Scientist: The target is an integrase SAM-like N-terminal domain-containing protein from Acidobacteriota, possibly just one domain of it: MPGQKLVEYLMPFLLHLAASGLTKKTIQKRVDNVWVLRAEIIRKFQETPRLRKKSVTEIINALLENDGPLLYHSDSEEQQRSFESTCRKLRRHLTDSSARPESTH

The starting binder is a nanobody, numbered sequentially along its chain: QVQLQESGGGLVQAGGSLRLSCTASGRTVSDYTIGWFRQAPGKDREFVAAINLSSGFRDNAGSVKGRFTISRDNAKNTVYLQMNSLKPEDTAVYYCAALRIDPRRGRLLDNYWGQGTQVTVSS

Where does it sit?

Colleague: It lies across the target's helices, covering Met11, Leu14, Leu15, Ala18 and Ala19, with CDR3 reaching the target's Gln28 and Trp35. All structures and binding outcomes here are computed predictions, not measurements. Each design is compared with the incumbent, the best so far.

Scientist: What happens with L99Y and D102T in CDR3? Binder Leu99 packs against the target's Leu14, Leu15 and Ala18, while Asp102 grazes its Trp35.

Colleague: The pair is predicted to impair binding severely, and no reliable pose emerges. An aromatic ring may be too bulky for that hydrophobic patch, though either mutation could be responsible.

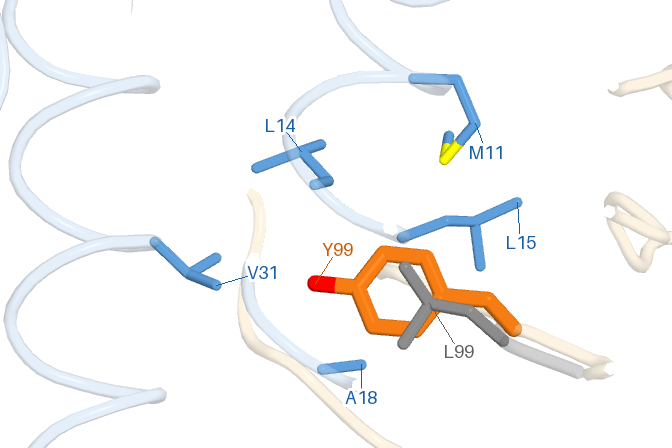
L99Y beside target Leu14, Leu15 and Ala18, with the old side chain gray, the new one orange and target residues blue. Dashes in these pictures mark polar contacts in a single prediction; a bond that most other predictions lack is treated as absent in the text.

Scientist: And S55R with G56K in CDR2? The serine rests on target Glu8, and the glycine brushes target Glu102.

Colleague: That ranks worse. Positive charges might seem suited to those glutamates, but without a trustworthy pose there are no contacts to explain the result.

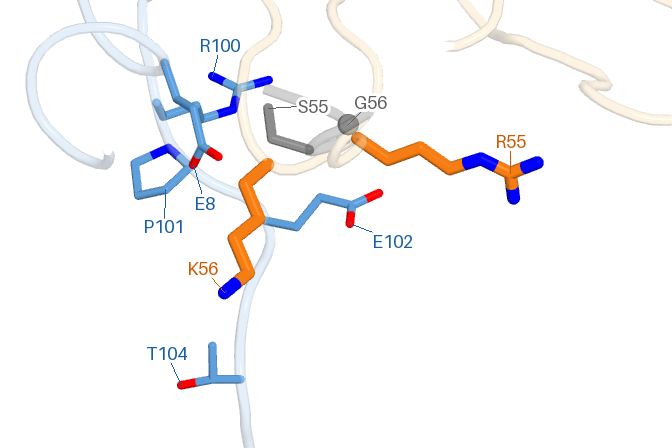
S55R and G56K laid onto the earlier pose, near target Glu8, Arg100 and Glu102.

Scientist: How about G56W with P103Y? Besides that glycine, it replaces a CDR3 proline whose backbone hydrogen-bonds to target Trp35.

Colleague: The predicted effect is negative, again with an uncertain pose. Glycine and proline both shape loops, so either loop may be disturbed.

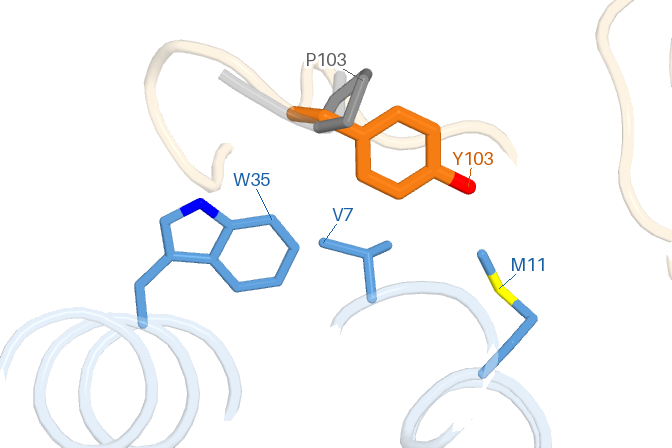
P103Y near target Val7, Met11 and Trp35.

Scientist: What of F57Y and N111L? In CDR2, Phe57 lies against target Tyr9; in CDR3, Asn111 hydrogen-bonds to the backbone of target Ala18.

Colleague: They are predicted to improve binding, and this becomes the incumbent. Tyr57 touches the target's Glu8, Tyr9, Arg100 and Pro101, while Leu111 packs on its Ala18. Binder Asn52 also gains contact with target Met11. Nonpolar packing may be worth more than the lost hydrogen bond, but the mutations can't be separated.

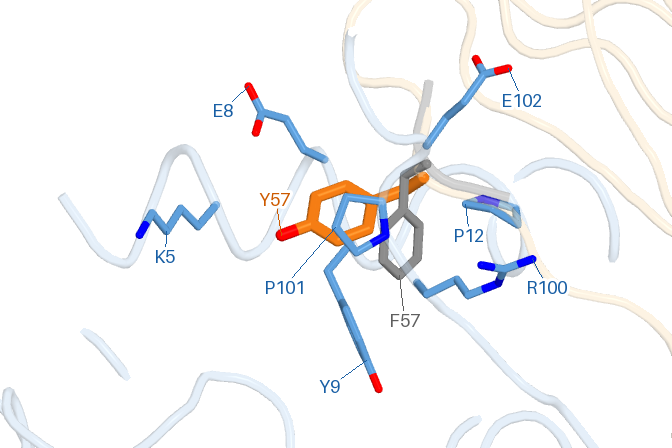
F57Y among target Glu8, Tyr9, Arg100 and Pro101.

Scientist: Take D102E and L108V. Asp102 skims target Trp35, and Leu108, also in CDR3, leans on target Lys24 and bonds through its backbone to target Gln28.

Colleague: Those are expected to reduce affinity. Glu102 finds no stable partner, and Val108 keeps the Gln28 bond but no longer reaches Lys24. Binder Pro103 loses its bond to Trp35 too, suggesting a less well seated loop.

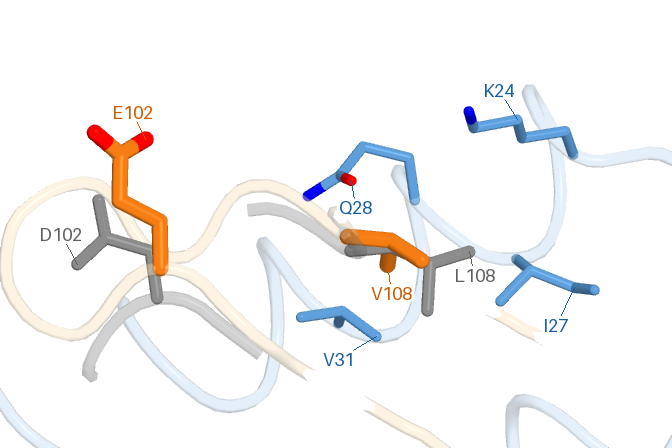
L108V and D102E, with target Lys24, Ile27 and Gln28.

Scientist: And N52S with L111F? Asn52 in CDR2 touches target Met11, and Leu111 touches target Ala18.

Colleague: This ranks better and takes over as incumbent. Ser52 has no lasting contact, but Phe111 spans the target's Leu15, Ala18 and Ala19. Small alanines plausibly leave room for a ring to lie against the helix. Binder Asp59 also gains a hydrogen bond to target Ser97.

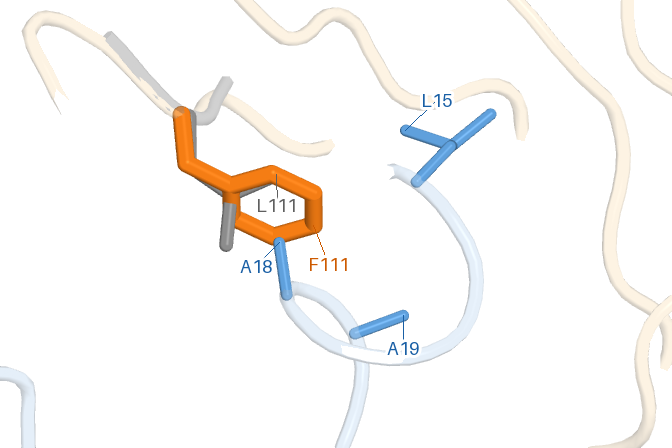
L111F against target Leu15, Ala18 and Ala19.

Scientist: What about L99M and R104L in CDR3? Leu99 now sits on the target's Leu14 and Leu15, and Arg104 hardly meets its Trp35.

Colleague: Predicted binding is essentially unchanged, so the incumbent stays. Both new residues keep the old contacts. Flexible, nonpolar methionine seems an adequate substitute for leucine.

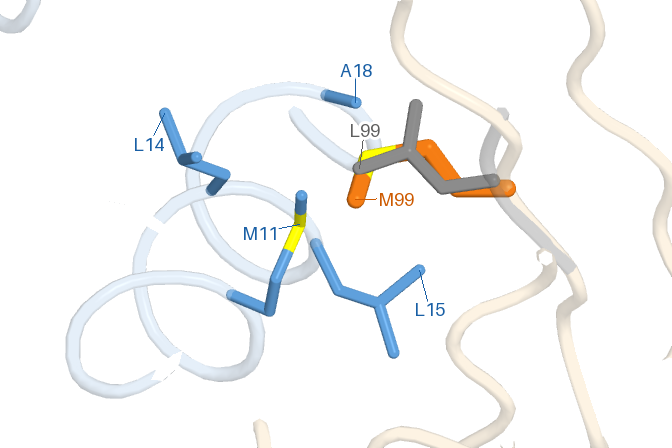
L99M beside target Met11, Leu14 and Leu15.

Scientist: Then R105S and G106L, in the same loop? Arg105 brushes target Trp35, and the Gly106 backbone bonds to target Gln28.

Colleague: They are predicted to diminish binding. Ser105 makes no steady contact, while Leu106 packs on Trp35 and bonds there in place of Gln28. The binder's Thr33 and Asp59 lose contacts with target Leu15 and His93, respectively, so accommodating the leucine may strain the wider interface.

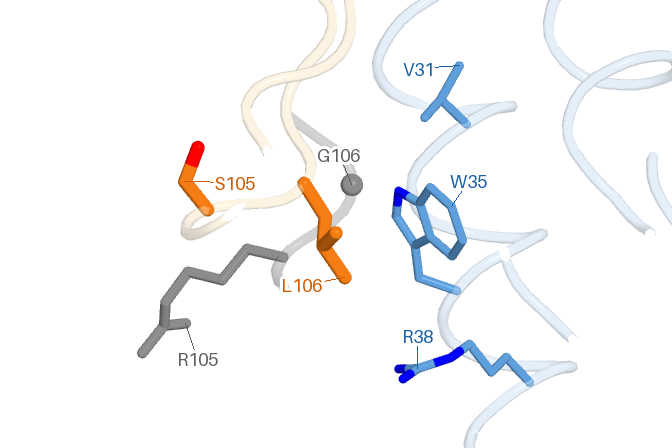
G106L and R105S near target Val31, Trp35 and Arg38.

Scientist: How do D102N and F111I fare? Asp102 is at the edge of target Trp35, and Phe111 covers the target's Leu15, Ala18 and Ala19.

Colleague: They rank worse. Asn102 still only grazes Trp35, but Ile111 retains just Ala18. The reduced hydrophobic coverage is the likelier cause.

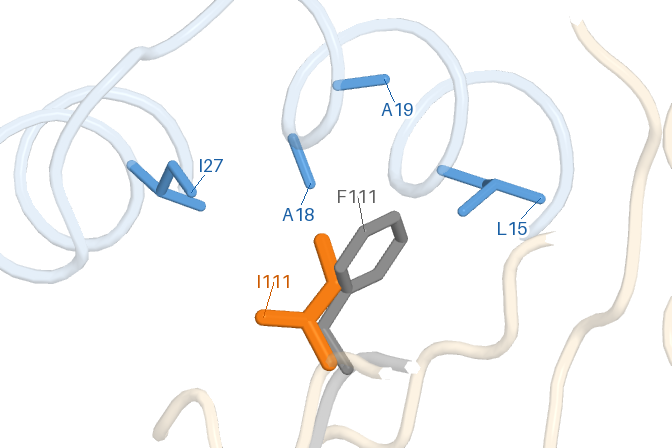
F111I beside target Leu15, Ala18 and Ala19.

Scientist: And S55Y with A97P? Ser55 contacts target Glu8, while binder Ala97, at the base of CDR3, scarcely reaches target Leu15.

Colleague: The predicted effect is neutral, and neither is kept. Tyr55 stays on Glu8. Pro97 packs against Leu15, but binder Phe37 loses that contact, perhaps an even trade.

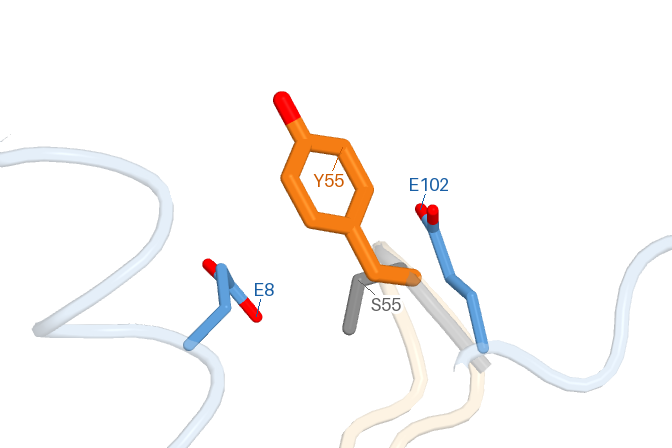
S55Y near target Glu8 and Glu102.

Scientist: Suppose L99F accompanies G106L. Leu99 rests on the target's Leu14 and Leu15, and Gly106 bonds to its Gln28.

Colleague: That ranks far worse, with no dependable pose. G106L does less harm alongside R105S, which suggests that phenylalanine at 99 adds crowding, as tyrosine may.

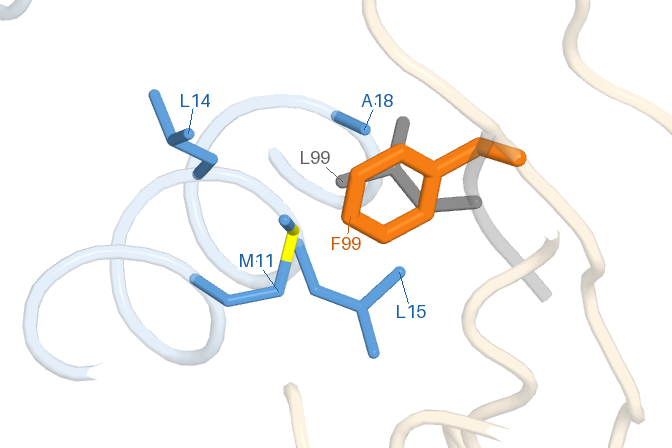
L99F among target Met11, Leu14, Leu15 and Ala18.

Scientist: What about Y57W and G106A? Tyr57 now touches the target's Glu8, Tyr9 and Pro12, and Gly106 has its Gln28 bond.

Colleague: Affinity is expected to fall. Trp57 leaves Glu8 but adds the target's Ala99, Arg100 and Pro101. Ala106 keeps the bond and touches target Trp35. These contacts don't explain the loss, though the loop may need glycine's backbone freedom.

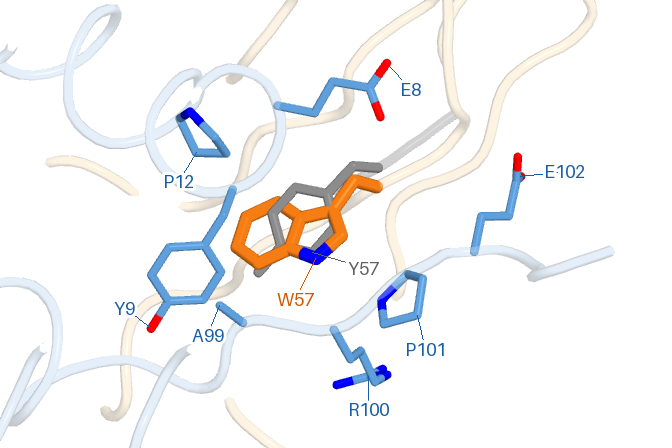
Y57W with target Tyr9, Pro12, Ala99, Arg100 and Pro101.

Scientist: And Y57F with I101V? Tyr57 has those same partners, while Ile101 in CDR3 packs on the target's Leu14, Val31 and Trp35.

Colleague: It ranks about level, leaving the incumbent in place. Val101 keeps Trp35 and trades the others for target Met11. Phe57 touches the same residues as Trp57, which hints that G106A is the liability in the previous design.

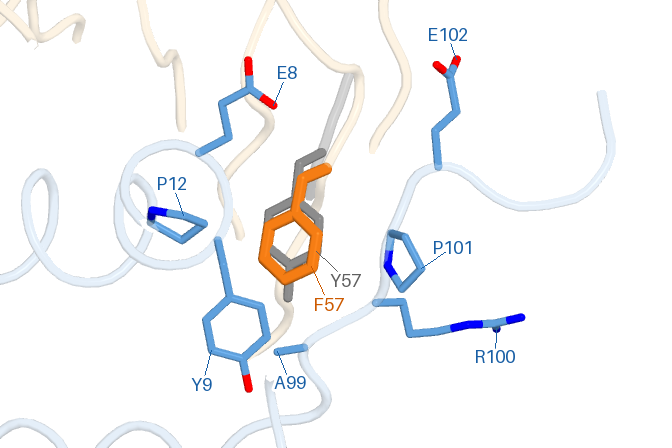
Y57F with target Tyr9, Pro12, Ala99, Arg100 and Pro101.

Scientist: What comes of A97F and R105M? Binder Ala97 and Arg105 make only glancing contact with target Leu15 and Trp35, respectively.

Colleague: The predicted effect is strongly negative. Phe97 packs on Leu15 and Met105 finds no steady partner. The pose shifts, and binder Thr33 loses the target's Met11 and Leu15. A site that accepts proline may lack space for a large aromatic ring.

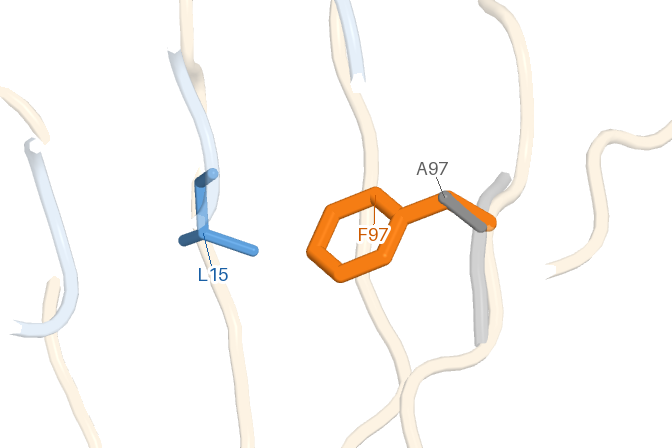
A97F beside target Leu15, with the old binder laid onto the new pose.

Scientist: How about D102N with F111V? Asp102 skims target Trp35, and Phe111 spans the target's Leu15, Ala18 and Ala19.

Colleague: This is expected to reduce affinity sharply. Asn102 still grazes Trp35, and Val111 holds only Ala18. The design differs from the isoleucine version only at 111, so the extra loss belongs to valine, probably because it buries less surface.

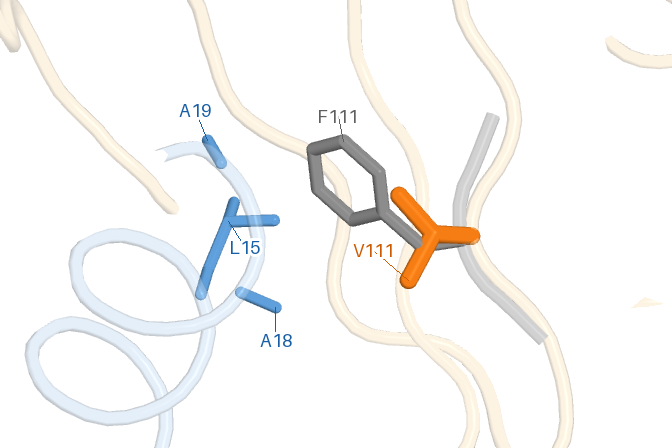
F111V beside target Leu15, Ala18 and Ala19.

Scientist: And S52V with Y57T? Ser52 has no stable partner, and Tyr57 lies on the target's Glu8, Tyr9 and Pro12.

Colleague: They are predicted to boost binding, giving a new incumbent. Val52 packs on target Met11, as binder Leu99 now does, while Thr57 makes only faint contacts. Better burial of Met11 may be the reason, although neither mutation is seen alone.

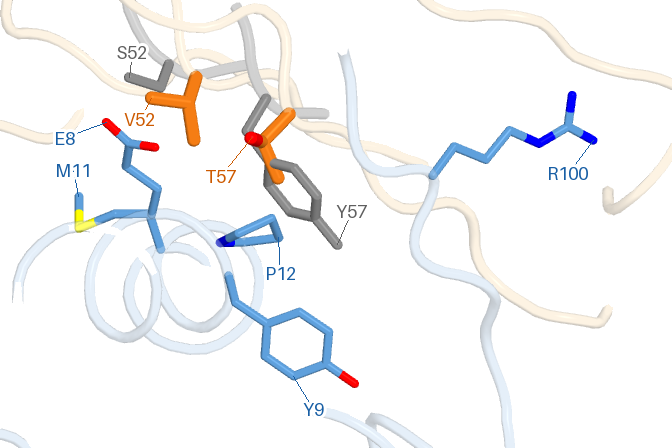
Y57T and S52V near target Glu8, Tyr9, Met11 and Pro12.

Scientist: What about G106V and F111Q? Gly106 bonds to target Gln28, and Phe111 covers the target's Leu15, Ala18 and Ala19.

Colleague: They are predicted to impair binding greatly, leaving no credible pose. Branched valine may distort the loop, and polar glutamine is probably a poor match for that nonpolar surface.

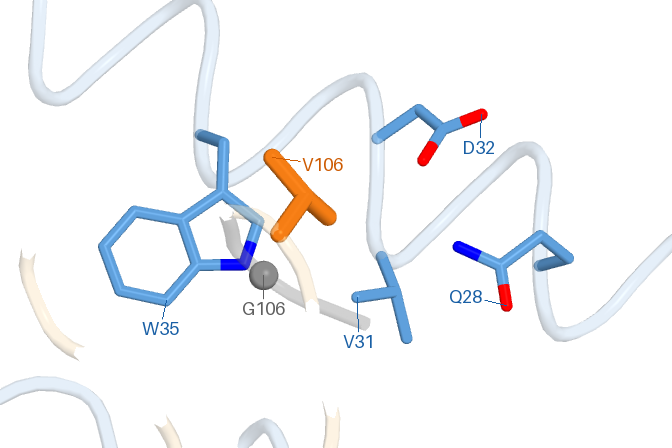
G106V near target Gln28, Val31, Asp32 and Trp35.

Scientist: Which design is best overall?

Colleague: The one carrying N52V, F57T and N111F relative to the start: QVQLQESGGGLVQAGGSLRLSCTASGRTVSDYTIGWFRQAPGKDREFVAAIVLSSGTRDNAGSVKGRFTISRDNAKNTVYLQMNSLKPEDTAVYYCAALRIDPRRGRLLDFYWGQGTQVTVSS

It ranks far better than the starting nanobody, and its predicted interface is moderately confident.

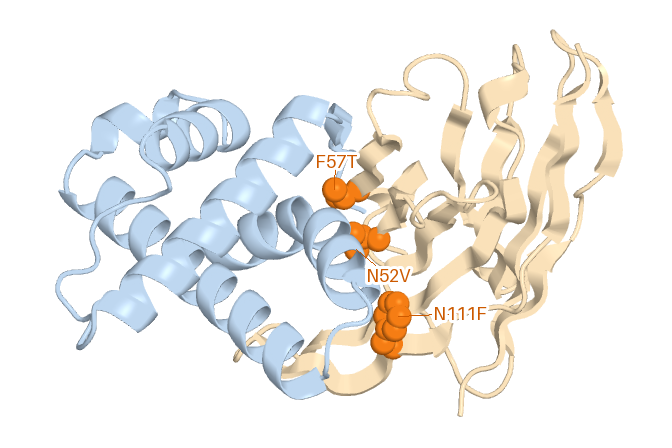
The final complex, with the target pale blue, the binder pale orange and the changed side chains as orange spheres.

Scientist: So what does this target want from a binder?

Colleague: The predictions favor hydrophobic cover for its helices: phenylalanine at binder position 111 over target Leu15, Ala18 and Ala19, valine at 52 on Met11, and leucine or methionine at 99. Binder Ile101 and Leu108 extend that cover, as do Thr33 and the framework's Phe37, Phe47 and Trp113. Position 57 needs no ring.

The favored design also has backbone hydrogen bonds from binder Arg58, Asn60 and Gly62 to target Arg100, Ser98 and Asp96, and from CDR3 to target Gln28 and Trp35. Binder Asp59 bonds to target His93 and Ser97.

The predictions argue against aromatics at binder 97 or 99, smaller or polar residues at 111, and replacing Gly106. Designs changing Gly56, Asp102 or Arg105 also rank worse, but mutations always come in pairs here, so blame for any single position remains an inference.